# Antibody substitutions against a WYL domain-containing protein

The target was a WYL domain-containing protein from Crateriforma, possibly a single domain of it: MTERELKRMRSLLMKASDPDRYAARIQYIDADGKVTDRIISPIRMTTPTTVRALCLQREEVRQFRLASIRTIELVPAHEVTMGRESEW

The starting antibody Fv, numbered sequentially along each chain: VH: EVQLVESGGGLVQPGGSLRLSCAASGYTFTDYEIHWVRQAPGKGLEWIGGIDPGGGYTIFSPKFKGRFTISADTSKNTAYLQMNSLRAEDTAVYYCAREDDILPFSYWGQGTLVTVSS VL: DIQMTQSPSSLSASVGDRVTITCRASSSDPRLVVHWYQQKPGKAPKLLIYSSSKLQSGVPSRFSGSRSGTDFTLTISSLQPEDFATYYCQQNLTTSTFGQGTKVEIK

A model of the two together, with the target as the first chain:
């Protein structure tokens, strides 16, 4: 992952860290190589390459490794609800 | 097998300094954060701070920022807690713990006792 | 920092009783989760529940966790003799904070 790609991803995660305005939809590569679709609410960057976030579908807070995020896009907060997303 | 072993505890005078070590084994040291938690005799758990050993990034409880520092030596798979200007209220068992991606503190060391007394 | 006010500070119960321990967070952030630990005398804490309601591997199913607003609850559905311990909640939204602990004594 290039430094330009990391900078863009950090910018989107920062915007999505305002839970009143946004969440982030990501494709995430799990440790076993499986790609999963997730809606996350970022809390903070824990390092320049990892982010702590609530995964809305799993109702689980965890560290996400930026290198394992395949795609990312902002989702308006009004289209999702914290802990109530059922259609992903 | 994941293991964390603290060392460096002992008796120290007020105003003194002490460096604790957390030797990690059984996993790739740079993959996970190491955190320090202390427990005064008969008291509860108190989080001090943590480090990402791969990048050297740290986070601290506001209470301990300035007096305590956390570092790591990746060649020795060891994290350190440097404690300065020690006071009687710093008397505690000091633990290190590993934070996983999904799990918080799932692996702990046995603890090392620090006694600050005249 | 987010404070975790844990109650009760101690309790006594009989084997088979349902035990409930509560932590109240000073923040209503919907991303906040709470983790629960068990600690026996002379031992390091052991993780029981993570992300408020998820059971750690190897932990008996009589342990459960839940959230209602800013209140987070650990429940032991049927207390066993080996459950004599002190229990702590922990939040780690940005920094980390433990509750004060609850000592559970078996009658």
């Amino acid at each position: 992952m290039t430094e330009r790609e990391l900078k863009r991803m950090r910018s989107l995660l920062m915007k999505a860290s305002d839970p009143d305005r946004y969440a982030a939809r990501i494709q995430y590569i799990d440790a076993d190589g499986k790609v999963t679709d997730r809606i996350i609410s970022p809390i903070r960057m824990t390092t320049p390459t990892t982010v702590r976030a609530l995964c809305l579908q799993r109702e689980e807070v965890r560290q996400f490794r930026l290198a394992s995020i395949r795609t990312i896009e902002l989702v308006p907060a009004h289209e999702v609800t914290m802990g109530r997303e059922s259609e992903w | 097998e994941v293991q964390l072993v603290e060392s460096g505890g002992g008796l120290v005078q007020p105003g003194g300094s002490l460096r604790l070590s957390c030797a990690a084994s059984g996993y790739t040291f740079t993959d996970y954060e190491i955190h320090w938690v202390r427990q005064a005799p008969g008291k509860g758990l108190e989080w001090i701070g943590g480090i990402d050993p791969g990048g050297g990034y740290t986070i601290f409880s506001p209470k301990f920022k300035g007096r305590f520092t956390i570092s790591a030596d990746t060649s020795k798979n060891t994290a350190y807690l440097q404690m300065n200007s020690l006071r009687a209220e710093d008397t505690a068992v000091y633990y290190c713990a590993r934070e996983d991606d999904i799990l918080p503190f799932s692996y702990w060391g046995q603890g090392t006792l620090v006694t600050v007394s005249s | 920092d987010i404070q975790m006010t844990q109650s009760p500070s101690s309790l006594s119960a009989s084997v088979g009783d349902r035990v409930t321990i509560t932590c109240r967070a000073s923040s209503s952030d919907p991303r906040l989760v709470v983790h629960w630990y068990q600690q026996k005398p002379g031992k390091a804490p052991k993780l029981l529940i993570y992300s408020s309601s998820k059971l750690q591997s190897g932990v008996p199913s009589r342990f459960s966790g839940s959230r209602s607003g800013t209140d987070f609850t650990l429940t032991i559905s049927s207390l066993q003799p080996e459950d004599f311990a002190t229990y702590y909640c922990q939040q780690n939204l940005t920094t980390s904070t433990f509750g004060q602990g609850t000592k559970v004594e078996i009658k």

All structures and binding changes described here were computed by a prediction model, not measured.

## Round 1: heavy I59R

Heavy I59R outperformed the starting design in silico and became the running best. In CDR-H2, heavy Ile59 had only grazed target Arg44. Its replacement put a positive charge near target Arg44 and Arg52, an arrangement that would ordinarily be repulsive, so the contacts did not explain the gain.

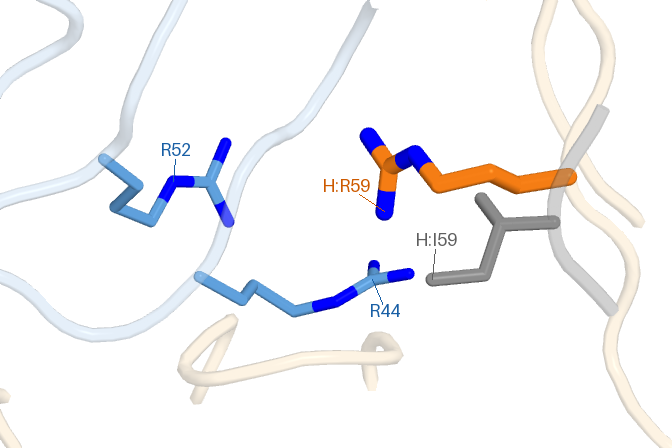
Heavy I59R beside target Arg44 and Arg52, with the old side chain gray, the new one orange and target residues blue. Only one of the repeated predictions is pictured each time, with dashes for its possible hydrogen bonds; the discussion ignores those that don't recur across predictions.

## Round 2: light P30T/V33T

Light P30T/V33T, in CDR-L1, was expected to reduce affinity sharply and was discarded. Light Thr30 brushed target Leu54 much as proline had. Light Val33, however, had rested against target Val61, which threonine scarcely reached, and light Ser51 lost its hydrogen bond to the same residue's backbone. Exchanging a methyl for a hydroxyl may have disturbed this small hydrophobic contact, although losing the rigid proline could also have mattered.

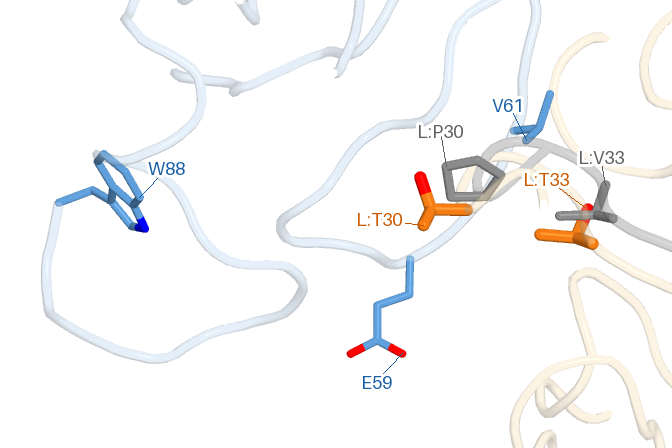
Light P30T/V33T with target Glu59, Val61 and Trp88.

## Round 3: light S52T/K54R/N92R

Light S52T/K54R/N92R greatly underperformed the running best in silico and was dropped. In CDR-L2, light Ser52 had made no consistent contact, while light Lys54 had hydrogen-bonded to the backbone of target Arg58. Light Asn92, in CDR-L3, had lain at the edge of target Arg52. An arginine there might have caused crowding or repulsion, but the variant could not be placed reliably on the target.

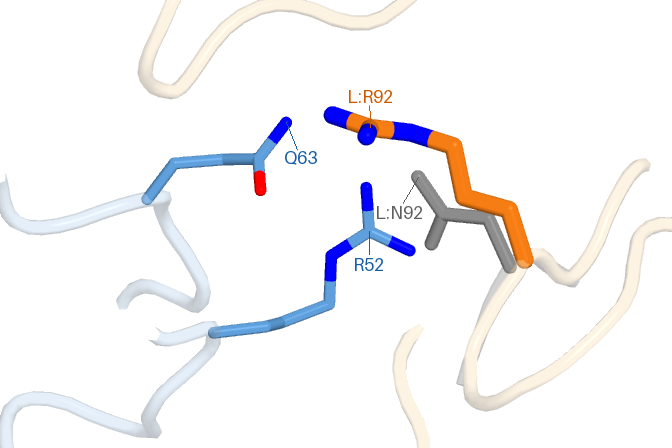
Light N92R laid onto the earlier design's pose, near target Arg52 and Gln63.

## Round 4: heavy Y57W/R59N, light Y50I/N92D

Combining heavy Y57W/R59N with light Y50I/N92D was expected to reduce affinity greatly, so the running best stood. Heavy Tyr57 had leaned on target Thr47, and heavy Arg59 had sat near target Arg44 and Arg52. Light Tyr50, a framework residue, and light Asn92 had skimmed target Glu60 and Arg52, respectively. With no dependable binding geometry for the variant, the loss could not be traced to any one substitution.

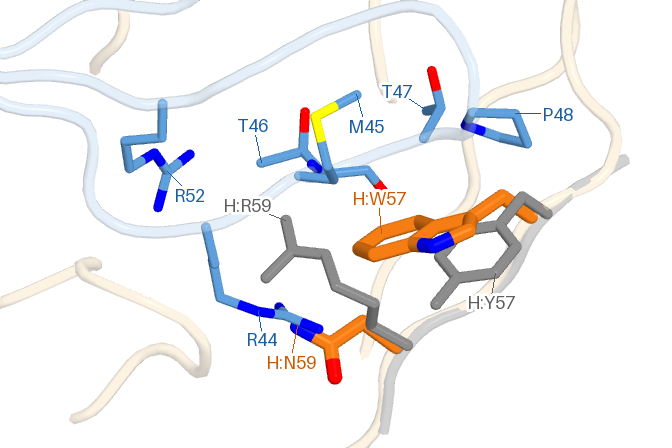
Heavy Y57W/R59N overlaid on the earlier pose, with target Arg44, Thr47, Pro48 and Arg52.

## Round 5: heavy I102D, light T94E

Heavy I102D with light T94E underperformed by a wide margin in silico and was set aside. Heavy Ile102, in CDR-H3, had lain against target Glu60 and Arg62, while light Thr94 had engaged target Arg44 through packing and a backbone hydrogen bond. Acids might seem natural partners for these arginines, yet no trustworthy complex emerged. Aspartate may have sacrificed nonpolar contact while also repelling target Glu60.

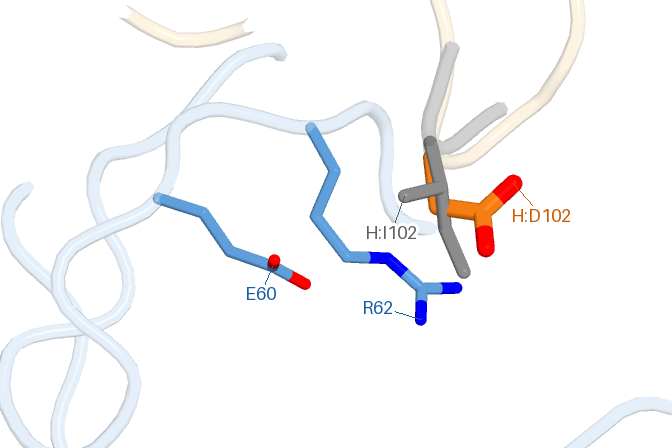
Heavy I102D with target Glu60 and Arg62.

## Round 6: light P30R/L93F

Light P30R/L93F was expected to enhance affinity and joined heavy I59R in the running best. Light Arg30 kept proline's glancing contact with target Leu54 and added another with target Glu85. Light Phe93 sat against target Ile43, as leucine had. The broader aromatic surface may have covered that hydrophobic side chain better, or the arginine may have been attracted to the glutamate. Neither substitution was tested alone.

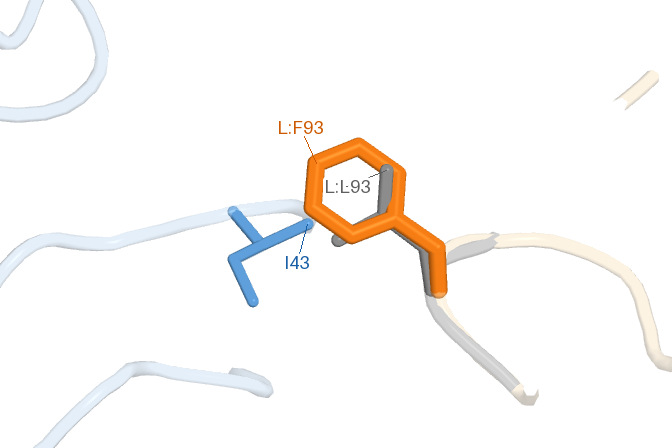
Light L93F beside target Ile43.

## Round 7: heavy E33G/E99Y, light R31S

Heavy E33G/E99Y with light R31S fell far below the new running best in silico and was not kept. Heavy Glu33 had made only marginal contacts, but heavy Glu99 had formed a salt bridge with target Arg52. Light Arg31 had hydrogen-bonded to the backbones of target Ser17 and Pro42 while lying among target Pro19, Ser41, Ile43 and Leu54. The variant's placement was uncertain, plausibly because tyrosine lacks glutamate's charge and serine lacks arginine's reach.

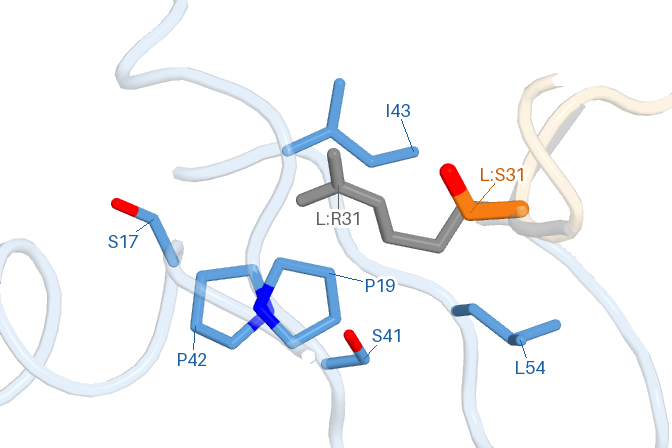
Light R31S superimposed on the earlier pose, among target Ser17, Pro19, Ser41, Pro42, Ile43 and Leu54.

## Round 8: heavy D31N/Y57R, light R31L

A large reduction in affinity was expected from heavy D31N/Y57R with light R31L, and the set was discarded. Heavy Asp31 had made a backbone hydrogen bond with target Arg65, and heavy Tyr57 had covered target Thr47 and Pro48. The new contacts could not be established. Leucine could supply some of light Arg31's nonpolar surface but none of its side-chain hydrogen bonds, which may have contributed to the loss.

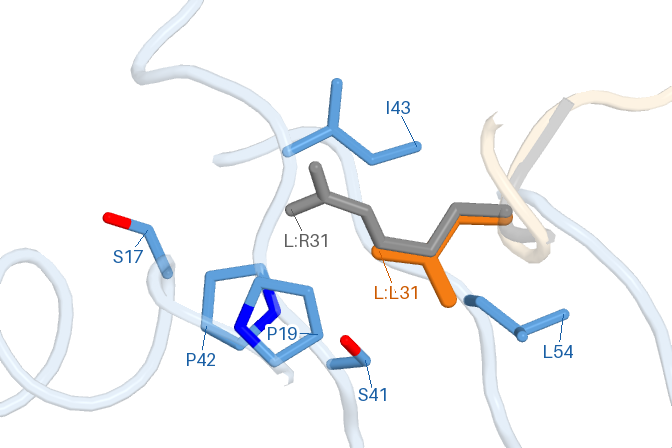
Light R31L laid onto the earlier pose, with target Ser17, Pro19, Ser41, Pro42, Ile43 and Leu54.

## Round 9: light S51T/F93T

Light S51T/F93T underperformed severely in silico, leaving the running best unchanged. Light Ser51 had fitted against target Glu60 and hydrogen-bonded to the backbone of target Val61. Threonine made only faint contacts there, perhaps because its extra methyl hindered a close approach. Light Thr93 still met target Ile43, though with a smaller, more polar side chain.

The interface also shifted elsewhere. Among other changes, heavy Glu33 and Asp52 gained salt bridges to target Arg52 and Arg65, respectively, while heavy Asp101 lost its bridge to target Arg65. The new ion pairs evidently did not compensate.

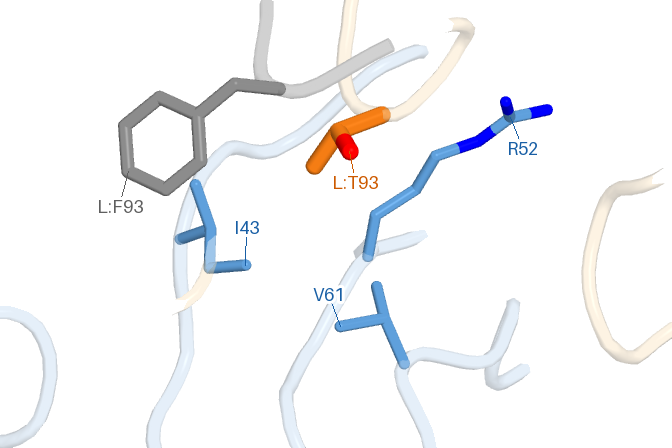
Light F93T with target Ile43, Arg52 and Val61.

## Round 10: heavy R59W, light R31M/F93M/T94Y

Heavy R59W with light R31M/F93M/T94Y was expected to reduce affinity substantially and went no further. Heavy Arg59 had been close to target Arg52, while light Phe93 and Thr94 had rested on target Ile43 and Arg44, respectively. No reliable arrangement was found for the variant. Methionine is long and flexible but cannot donate light Arg31's hydrogen bonds to the target backbone, one possible cause among several.

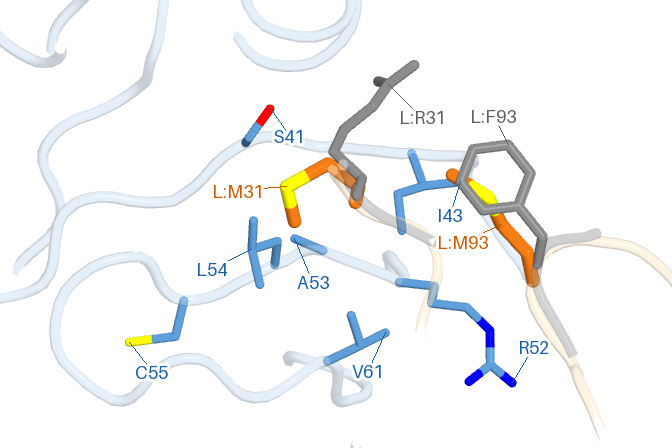
Light R31M/F93M overlaid on the earlier pose, near target Ser41, Ile43, Arg52 and Leu54.

## Round 11: heavy E33D/D101E/I102V, light N92Y

Heavy E33D/D101E/I102V with light N92Y strongly underperformed in silico and was dropped. Heavy Asp101 had paired backbone to backbone with target Gln63 and formed a salt bridge with target Arg65, whereas the longer glutamate engaged target Arg62 instead. Heavy residue 102 switched from target Arg62 to Glu60, and heavy residue 33 remained peripheral.

Light Tyr92 kept the backbone hydrogen bond to target Arg52 and added packing and further hydrogen bonding. However, heavy Asp31 and light Ser51 lost their bonds to target Arg65 and Val61. These losses suggested that even largely conservative substitutions could upset the fit.

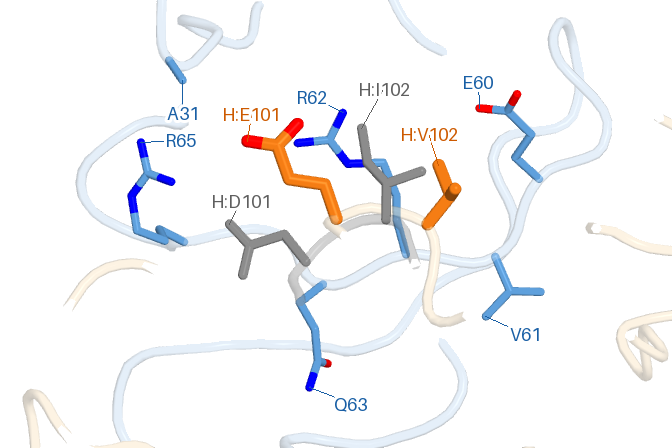
Heavy D101E/I102V with target Glu60, Arg62, Gln63 and Arg65.

## Round 12: heavy G55E/Y57V/R59I

Heavy G55E/Y57V/R59I, all in CDR-H2, outperformed the running best in silico and replaced it. Heavy Gly55 had lacked a stable contact, whereas glutamate hydrogen-bonded to target Thr47 and Thr49 and settled against the latter. Heavy Val57 retained contact with target Thr47 but gave up Pro48. The restored heavy Ile59 grazed target Arg44 and removed a positive charge from beside target Arg52. A carboxylate suits threonine hydroxyls, making the new bonds a plausible contributor, though their effect was not isolated.

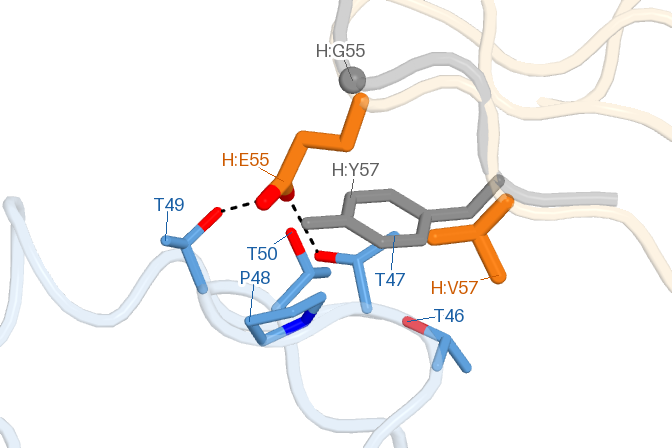
Heavy G55E/Y57V beside target Thr46, Thr47, Pro48, Thr49 and Thr50.

## Round 13: heavy D52H, light R30F/K54H/T94I

Heavy D52H with light R30F/K54H/T94I was expected to enhance affinity, and all four were carried forward. Light Arg30 had by then lain against target Met82, and phenylalanine extended that contact across target Pro19, Ser41 and Leu54, a mostly nonpolar patch suited to an aromatic ring. Light His54 kept lysine's hydrogen bond to the backbone of target Arg58 and added one to that of target Glu59. Heavy His52 and light Ile94 preserved the existing contacts with target Thr47 and Arg44. The wider packing and added bond may both have helped.

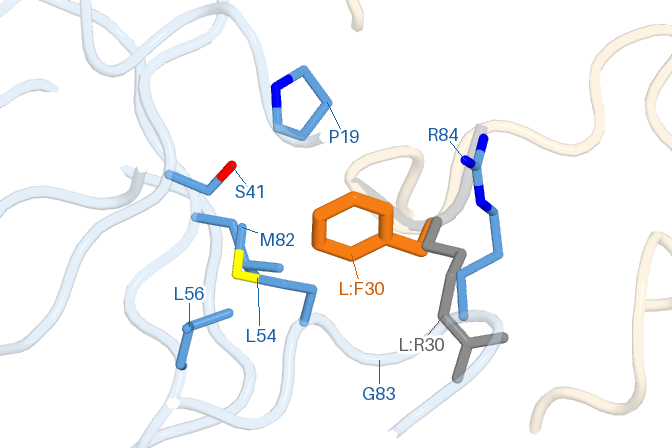
Light R30F among target Pro19, Ser41, Leu54 and Met82.

## Round 14: light F30Y/H54K/F93L

Light F30Y/H54K/F93L underperformed greatly in silico and was not adopted. Light Tyr30 kept contact with target Pro19 and Leu54 and hydrogen-bonded to target Ser41, but exchanged target Met82 for Arg84 and Trp88. Light Lys54 lacked the bond to target Glu59, while light Leu93 still met target Ile43. Elsewhere, light Arg67 reached target Trp88, and heavy Asp101 lost a salt bridge to target Arg62. Since two substitutions reversed parts of earlier favorable sets, the tyrosine hydroxyl could not be singled out.

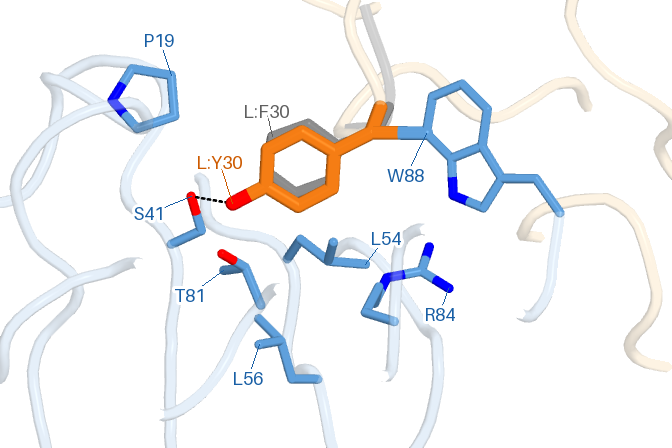
Light F30Y with target Pro19, Ser41, Leu54, Arg84 and Trp88.

## Round 15: heavy I59V, light R31N

Heavy I59V with light R31N was expected to reduce affinity steeply and was discarded. Heavy Ile59 had merely brushed target Arg44, whereas light Arg31 had retained its extensive packing and its bonds to the backbones of target Ser17 and Pro42. The variant had no well-defined placement. The asparagine seemed the likelier cause, since it can donate hydrogen bonds but is uncharged and much shorter than arginine.

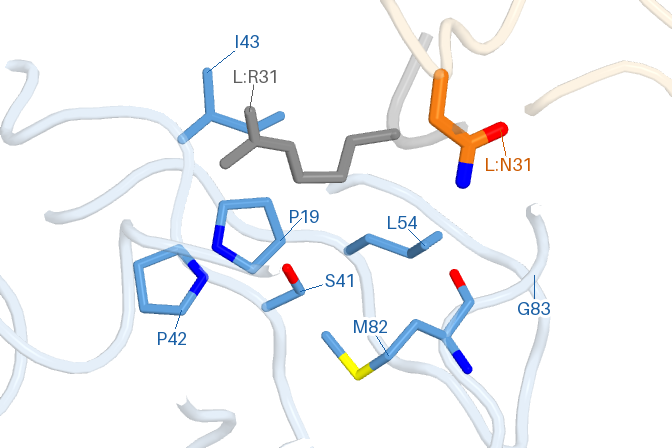
Light R31N laid onto the earlier pose, near target Pro19, Ser41, Pro42, Ile43 and Leu54.

## The final design and what the target favors

The best design overall came from round 13. It carried heavy D52H/G55E/Y57V and light P30F/K54H/L93F/T94I, had a confidently predicted interface, and far outperformed the starting antibody in silico.

Its sequence: VH: EVQLVESGGGLVQPGGSLRLSCAASGYTFTDYEIHWVRQAPGKGLEWIGGIHPGEGVTIFSPKFKGRFTISADTSKNTAYLQMNSLRAEDTAVYYCAREDDILPFSYWGQGTLVTVSS VL: DIQMTQSPSSLSASVGDRVTITCRASSSDFRLVVHWYQQKPGKAPKLLIYSSSHLQSGVPSRFSGSRSGTDFTLTISSLQPEDFATYYCQQNFITSTFGQGTKVEIK

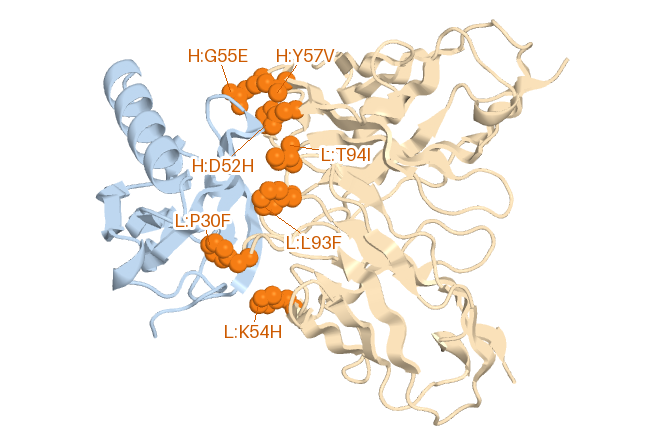
The final complex, with the target pale blue, the antibody pale orange and side chains that differ from the start as orange spheres.

On the light chain, the predictions favored Arg31, whose length and hydrogen-bond donors let it reach the backbones of target Ser17 and Pro42. They also favored nonpolar cover: light Phe30 over target Pro19, Leu54 and Met82, light Phe93 on target Ile43, and light Val33 on target Val61. Small, polar light Ser51 and the ring of light His54 supplied hydrogen bonds to the target backbone at Val61, Arg58 and Glu59.

On the heavy chain, they favored precisely placed acids: heavy Glu99 for target Arg52, heavy Asp101 for target Arg62 and Arg65, and heavy Glu55 for target Thr47 and Thr49. Hydrophobic heavy Ile102 suited the surface of target Glu60 and Arg62.

Because nearly all substitutions came in groups, these individual preferences remain inferences. Within that limit, the predictions argued against replacing light Arg31, putting threonine at light 33, 51 or 93, lengthening heavy Asp101, or adding acids at heavy 102 and light 94 merely because a target arginine lay nearby.